# Shaping a nanobody against a Lysobacter DUF2188 protein

The target was a Lysobacter protein containing DUF2188, a domain of unknown function.

Target sequence: MLWYYVAPFVDDKWNILFEDQPRPYVYDSQEEALKAAHEAARSYTKKHKAPSGVRTREGDRWRDDGTYGED

Starting nanobody: QVQLQESGGGLVQPGGSLRLSCAASGTDFKMFFMGWYRQAPGKERELVASIFSGGGTGYAESVEGRFTISRDNVKNTLYLQMNSLKPEDTAMYYCRDEMRGSWGQGTQVTVSS

The predicted pose of the binder on its target:
Amino acid sequence: MLWYYVAPFVDDKWNILFEDQPRPYVYDSQEEALKAAHEAARSYTKKHKAPSGVRTREGDRWRDDGTYGED
Amino acid sequence: QVQLQESGGGLVQPGGSLRLSCAASGTDFKMFFMGWYRQAPGKERELVASIFSGGGTGYAESVEGRFTISRDNVKNTLYLQMNSLKPEDTAMYYCRDEMRGSWGQGTQVTVSS
Repeated sequence: MLWYYVAPFVDDKWNILFEDQPRPYVYDSQEEALKAAHEAARSYTKKHKAPSGVRTREGDRWRDDGTYGED
Repeated sequence: QVQLQESGGGLVQPGGSLRLSCAASGTDFKMFFMGWYRQAPGKERELVASIFSGGGTGYAESVEGRFTISRDNVKNTLYLQMNSLKPEDTAMYYCRDEMRGSWGQGTQVTVSS
């Protein structure tokens, strides 16, 4: 299972954190970061035939925002 | 619960270097996400560097090329190497276990001539 984490970044921006991330992936809003994270998760599941998901920061906690390749 | 203790802060001249440490104790080191944050007086905390369990890293643009996050899985310790320090890097620096939302107590970094 690969998780993409959408979290606040500097200057009121948002980023995506994930395993083996080579560099920051920065977006102007949570909505844009979530859109990109979901596209990445869907692409990962399609390519690797393995489950993936998206989580986002809500306050000091993570919220599950969707999964792919699972029921 | 994870307990986090930062160390390595201090007073340094512009252009200098410091290495911060964050010792994790009380449970297994989290394998997902760790981060370094900083908070200057009168400002909100801001993320400056992140590291995944798989070793991927990310940096704020203001510190990229100057700061390096790393970890030692044997010692359960997170590091922040800070090079080419500037007065604007002056802040309290905190490590964070992103999955639990746990914070360390912080270590002060002051960059002044």

The target's site included strands bearing Tyr5, Ala7, Phe9, Val10, Asn15, Leu17, Arg57 and Trp62, and loops bearing Asp11, Asp20, Gln21, Pro22, Gly59 and Asp60. Numbering is sequential along each chain, rather than by an antibody scheme. All structures and outcomes here came from computation, and none was measured experimentally.

The starting nanobody leaned Phe33 and Phe52 against the target's Leu17, while its Arg96 and Glu98 formed salt bridges with the target's Asp60 and Arg57. A script chose the mutations, and each mutant was built on and compared with the current lead, initially this starting design.

## 1. Positions 32, 33 and 96

Isoleucine in place of Phe32 and asparagine in place of Phe33, both in CDR1, plus lysine in place of CDR3's Arg96, were predicted to weaken binding. Phe33 had rested against the target's Tyr5, Leu17 and Phe18, a greasy patch that probably suited asparagine poorly. The mutant could not be placed reliably, however, and was dropped.

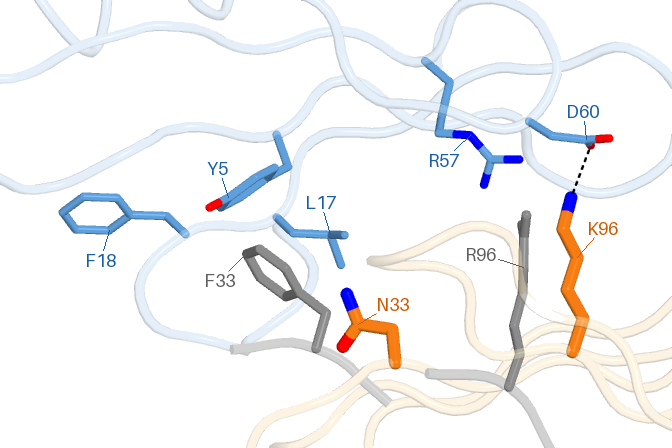
Asparagine at 33 and lysine at 96 near the target's Tyr5, Leu17, Phe18, Arg57 and Asp60, with old side chains gray, new ones orange and target residues blue. Each close-up shows one of several predicted models, with close polar atoms joined by dashes; the discussion ignores those that don't recur across predictions.

## 2. Positions 33, 54 and 96

With leucine in place of Phe33, aspartate in place of CDR2's Gly54 and proline in place of Arg96, predicted binding was weaker. No trustworthy pose emerged. Proline could not replace arginine's salt bridge, and the aspartate may have been repelled by the target's Glu19 and Asp20, which Gly54 had grazed.

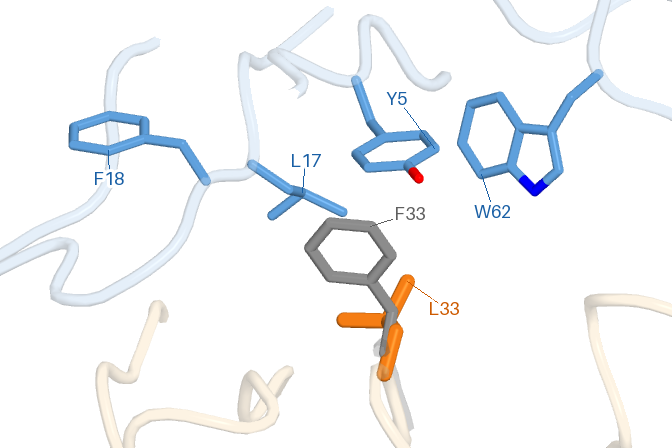
Leucine at 33, overlaid on the earlier pose beside the target's Tyr5, Leu17, Phe18 and Trp62.

## 3. Positions 56, 57 and 96

Lysine in place of Gly56 and serine in place of Thr57, both in CDR2, together with glutamate in place of Arg96, were predicted to be harmful. The old CDR2 residues had only brushed the target around Gln21. The pose was uncertain, but putting a negative charge where arginine had paired with the target's Asp60 was a plausible cause.

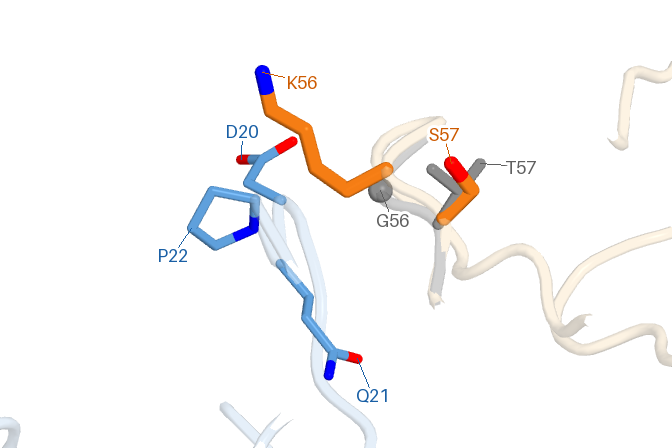
Lysine at 56 and serine at 57, overlaid on the earlier pose near the target's Asp20, Gln21 and Pro22.

## 4. Position 32

Isoleucine in place of Phe32, this time alone, was predicted to be harmless. Phenylalanine had made no consistent contact, and isoleucine only skimmed the target's Glu19, while the nanobody's Met99 lost touch with the target's Trp62. The lead stayed, and the first mutant's decline now seemed to involve its other mutations.

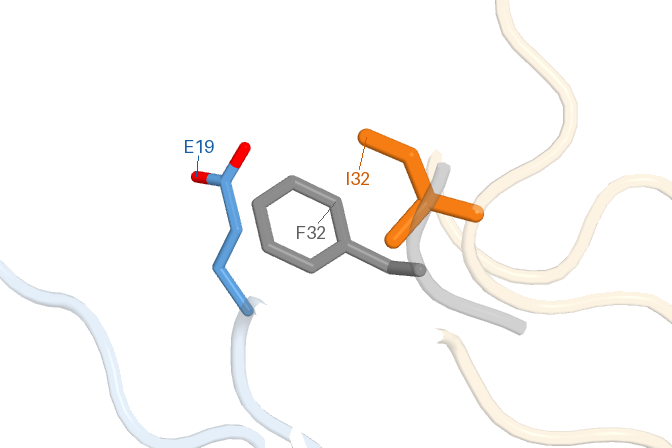
Isoleucine at 32 near the target's Glu19, with the old binder overlaid on the new pose.

## 5. Position 59

Tryptophan in place of Tyr59, in CDR2, left predicted binding about the same. Tyrosine had made only glancing contact with the target's Phe9, so there was perhaps little to lose. The mutant's placement was doubtful, and it was not kept.

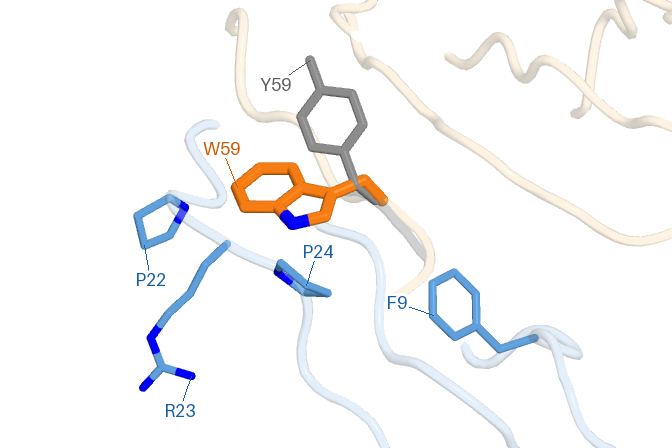
Tryptophan at 59, overlaid on the earlier pose near the target's Phe9, Pro22, Arg23 and Pro24.

## 6. Position 54

Leucine in place of Gly54 was predicted to strengthen binding. Where glycine had hardly reached the target, leucine nestled against its Asp20, Gln21 and Pro22. Backbone hydrogen bonds also appeared, from the nanobody's Leu54 and Gly56 to the target's Gln21 and Pro22 respectively. This closer fit apparently outweighed losing the contact between CDR3's Met99 and the target's Trp62, and the mutant became the current lead.

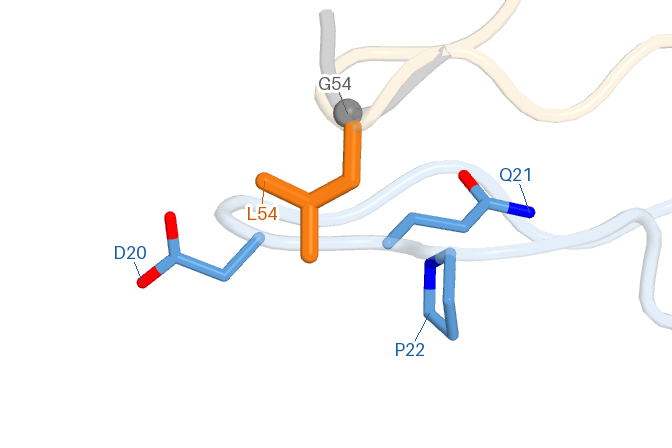
Leucine at 54 beside the target's Asp20, Gln21 and Pro22, with the old binder overlaid on the new pose.

## 7. Positions 52, 53 and 98

Predicted binding was much weaker with arginine in place of Phe52 and leucine in place of Ser53 in CDR2, plus lysine in place of Glu98 in CDR3. Phe52 had lain among the target's Phe9, Leu17, Gln21 and Pro24, and Ser53 had hydrogen-bonded to the target's backbone. Lysine also reversed the charge facing the target's Arg57. Any of these changes could have hurt, and no dependable pose was available to distinguish them.

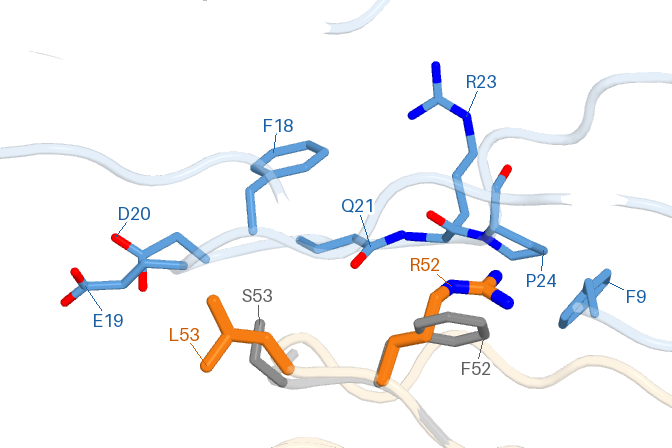
Arginine at 52 and leucine at 53, overlaid on the earlier pose near the target's Phe9, Asp20, Gln21 and Pro24.

## 8. Positions 53 and 54

Glycine in place of both Ser53 and Leu54 was predicted to weaken binding. Serine's hydrogen bonds to the backbone of the target's Asp20 and Gln21 vanished, as did leucine's snug fit and the backbone bonds that had accompanied it. The result was consistent with undoing mutant 6, so the lead kept both residues.

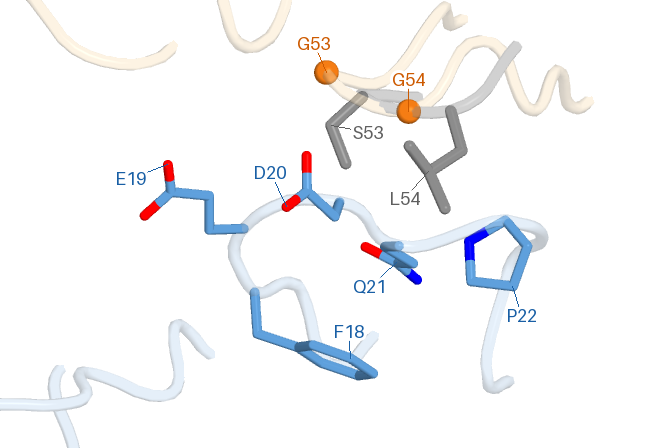
Glycines at 53 and 54 beside the target's stretch from Phe18 to Pro22.

## 9. Positions 32 and 52

Lysine in place of Phe32 and tyrosine in place of Phe52 made predicted binding much stronger. Lysine gave a previously idle position a salt bridge to the target's Asp20. Tyrosine stayed against the target's Leu17, met Pro22 and hydrogen-bonded to Asn15, which phenylalanine's side chain could not do.

Elsewhere, the nanobody's Phe33 reached the target's Ala7, Arg96 bonded to the backbone of the target's Gly59, and Met99 regained the target's Trp62, although some contacts around the Asp20 loop lapsed. The pair could not be credited separately here, and both entered the current lead.

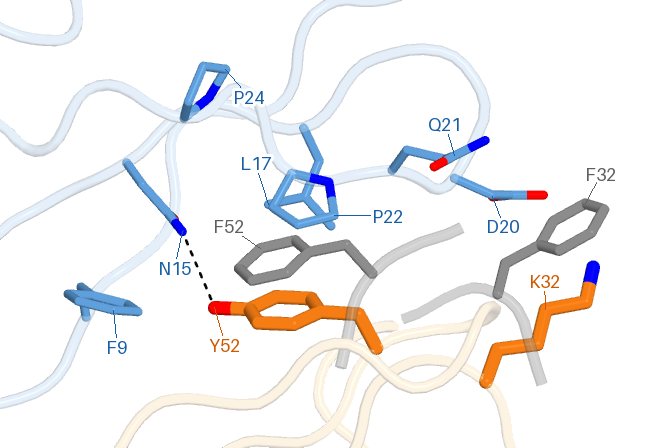
Tyrosine at 52 and lysine at 32 with the target's Asn15, Leu17, Asp20 and Pro22.

## 10. Position 53

Glycine in place of Ser53 was predicted to be harmless. Serine had been resting against the target's Asp20, and glycine formed a backbone hydrogen bond with that same residue, perhaps compensating. The lead retained serine, though its side chain looked dispensable.

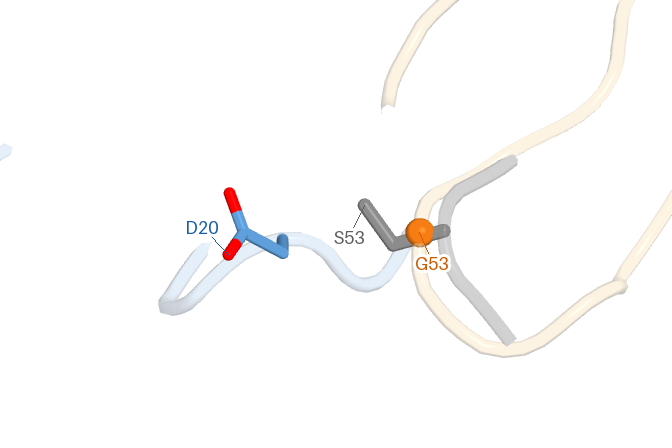
Glycine at 53 beside the target's Asp20.

## 11. Positions 53 and 96

Tryptophan in place of Ser53 and alanine in place of Arg96 were predicted to be very harmful. Tryptophan lay against the target's Glu19 and Asp20 and hydrogen-bonded to the latter, but the nanobody's Lys32 lost its salt bridge. Alanine gave up arginine's links to the target's Gly59 and Asp60. The new contacts apparently could not offset those losses.

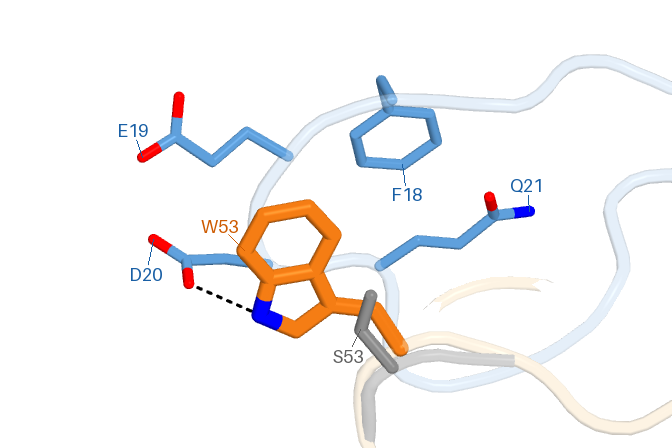
Tryptophan at 53 near the target's Glu19, Asp20 and Gln21, with the old binder overlaid on the new pose.

## 12. Positions 52 and 59

With valine in place of Tyr52 and methionine in place of Tyr59, predicted binding was far weaker. Valine still touched the target's Leu17 and Pro22 but offered no hydrogen bond to Asn15. Methionine skimmed the target's Val10 and Asp11 just as tyrosine had, making position 52 the likelier cause.

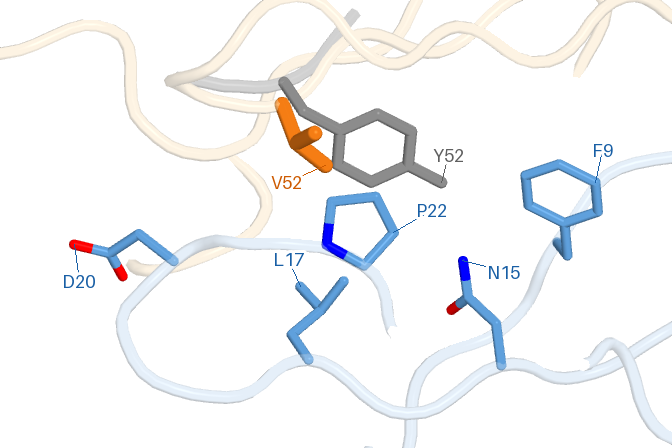
Valine at 52 among the target's Phe9, Asn15, Leu17 and Pro22.

## 13. Position 58

Threonine in place of Gly58, in CDR2, was predicted to weaken binding greatly. It pressed against the target's Phe9, which glycine had only grazed. However, the nanobody's Tyr52 lost its bond to the target's Asn15, Phe33 left the target's Ala7, and Arg96 switched its backbone partner from the target's Gly59 to Asp60. The branched side chain may have nudged the nanobody out of position.

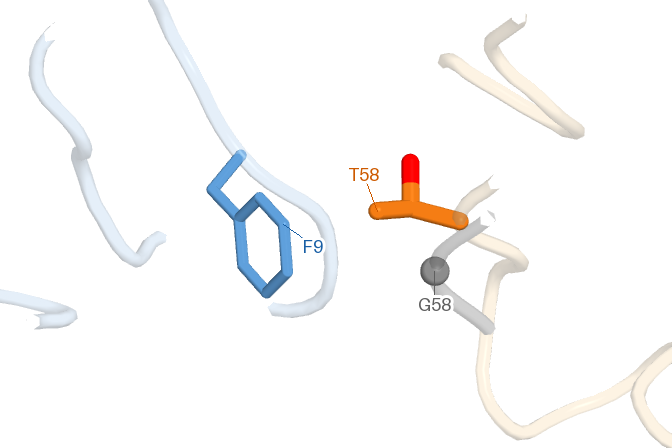
Threonine at 58 beside the target's Phe9.

## 14. Positions 54 and 58

Tyrosine in place of Leu54 and tryptophan in place of Gly58 made predicted binding much weaker. Leucine had sat against the target's Gln21, and glycine near its Phe9 and Val10. Without a credible pose the cause remained uncertain, but tryptophan seemed an unlikely fit where threonine had already fared poorly.

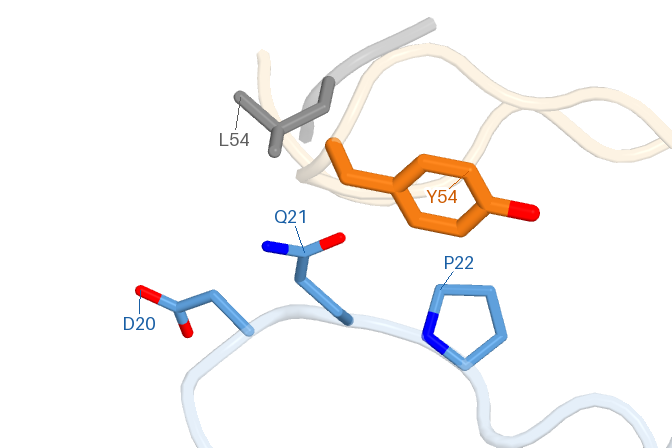
Tyrosine at 54, overlaid on the earlier pose near the target's Asp20, Gln21 and Pro22.

## 15. Positions 33, 56 and 58

Tyrosine in place of Phe33, serine in place of Gly56 and alanine in place of Gly58 were predicted to be helpful. Tyrosine preserved the ring's contacts with the target's Ala7 and Leu17, and serine lightly touched its Pro22. Alanine reached the target's Phe9 without the disruption seen with threonine, suggesting that a methyl group fitted the space. No mutation was isolated, and all three passed into the current lead.

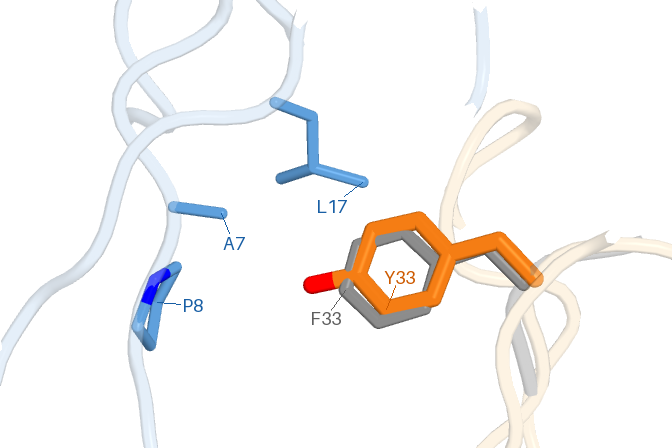
Tyrosine at 33 beside the target's Ala7, Pro8 and Leu17.

## 16. Positions 53, 56 and 59

Predicted binding was weaker with methionine in place of Ser53, aspartate in place of Ser56 and tryptophan in place of Tyr59. Methionine still touched the target's Asp20 but lacked serine's hydrogen bond to its backbone. The other two positions remained marginal. Since glycine had been tolerated at 53, bulk there or the added charge at 56 may have mattered, but the contacts did not settle it.

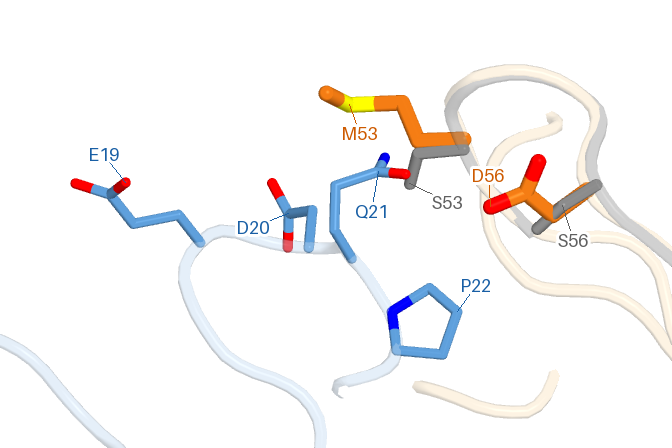
Methionine at 53 and aspartate at 56 near the target's Glu19, Asp20, Gln21 and Pro22.

## 17. Positions 52 and 54

Proline in place of Tyr52 and asparagine in place of Leu54 were predicted to be strongly harmful. Proline kept contact with the target's Pro22 but lost Asn15 and Leu17, while asparagine scarcely reached the target's Gln21. The nanobody's Tyr33 took over hydrogen bonding to Asn15 and left the target's Ala7, apparently a poor substitute for the earlier arrangement.

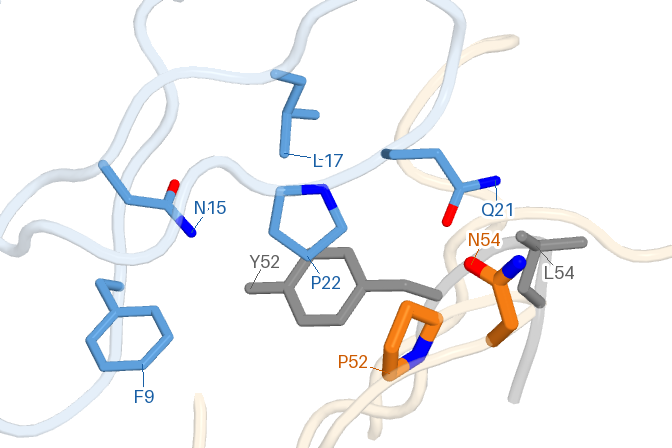
Proline at 52 and asparagine at 54 near the target's Asn15, Leu17, Gln21 and Pro22.

## 18. Position 52

Phenylalanine in place of Tyr52 was predicted to weaken binding sharply. The hydrogen bond to the target's Asn15 disappeared, and the ring returned to its earlier setting among Phe9, Leu17, Gln21 and Pro24. The nanobody's Tyr33 and Arg96 lost the target's Ala7 and Gly59 respectively, and a new salt bridge from Lys32 to the target's Glu19 did not compensate. This mutation isolated the hydroxyl group, which seemed to hold the wider interface in register.

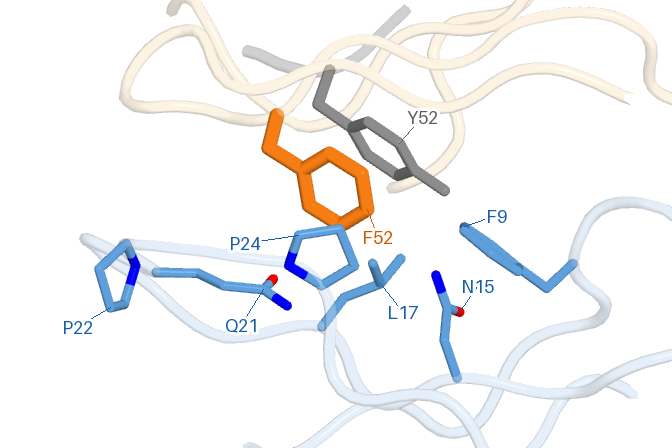
Phenylalanine at 52 among the target's Phe9, Asn15, Leu17, Gln21, Pro22 and Pro24.

## 19. Position 56

Isoleucine in place of Ser56 made no real difference to predicted binding. It settled against the target's Pro22, which serine had only brushed, but extra contact at this apparently peripheral position brought no gain. Serine stayed.

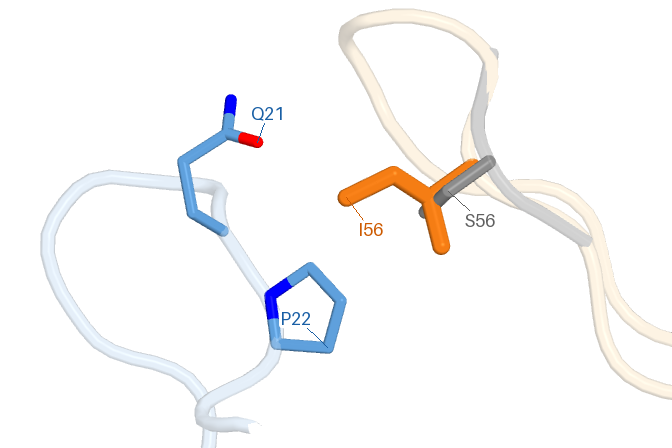
Isoleucine at 56 beside the target's Gln21 and Pro22.

## The resulting design

Mutant 15 was the best overall, carrying Lys32, Tyr33, Tyr52, Leu54, Ser56 and Ala58 as its changes from the start. Its predicted binding was much stronger than the starting nanobody's, and its interface was modelled with confidence.

Final nanobody: QVQLQESGGGLVQPGGSLRLSCAASGTDFKMKYMGWYRQAPGKERELVASIYSLGSTAYAESVEGRFTISRDNVKNTLYLQMNSLKPEDTAMYYCRDEMRGSWGQGTQVTVSS

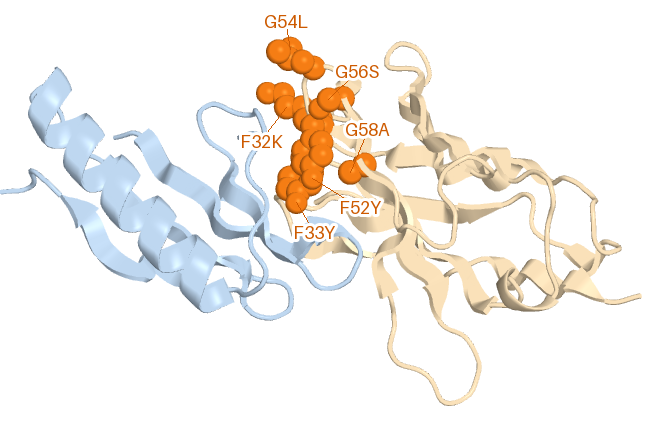
The whole final complex, with the target pale blue, the binder pale orange and side chains that differ from the start shown as orange spheres.

## What this target wants from a binder

The predictions most clearly favored tyrosine at nanobody position 52, with its ring against the target's Leu17 and Pro22 and its hydroxyl bonded to Asn15. Leucine at 54, against the target's Gln21, also had support from a single mutation. The best design paired these with an aromatic ring at 33 over the target's Ala7 and Leu17, and a small alanine at 58 against the target's Phe9. Lys32 arrived alongside Tyr52, and its own contribution remained unproven.

In CDR3, the predictions favored keeping Arg96 for the target's Gly59 and Asp60. Every mutant replacing it had weaker predicted binding, though each carried other changes too. The nanobody's Glu98 and Met99 met the target's Arg57, Tyr5 and Trp62. From the framework, Leu47 covered the target's Phe9 and Val10, while Glu61 and Trp103 hydrogen-bonded to the target's Asp11 and Asp60.

The predictions argued against removing the hydroxyl at 52 or going beyond alanine's size at 58. Less firmly, they disfavored bulky residues at 53 and charge reversals in CDR3. Added contact was favored only when it left the main interactions in place.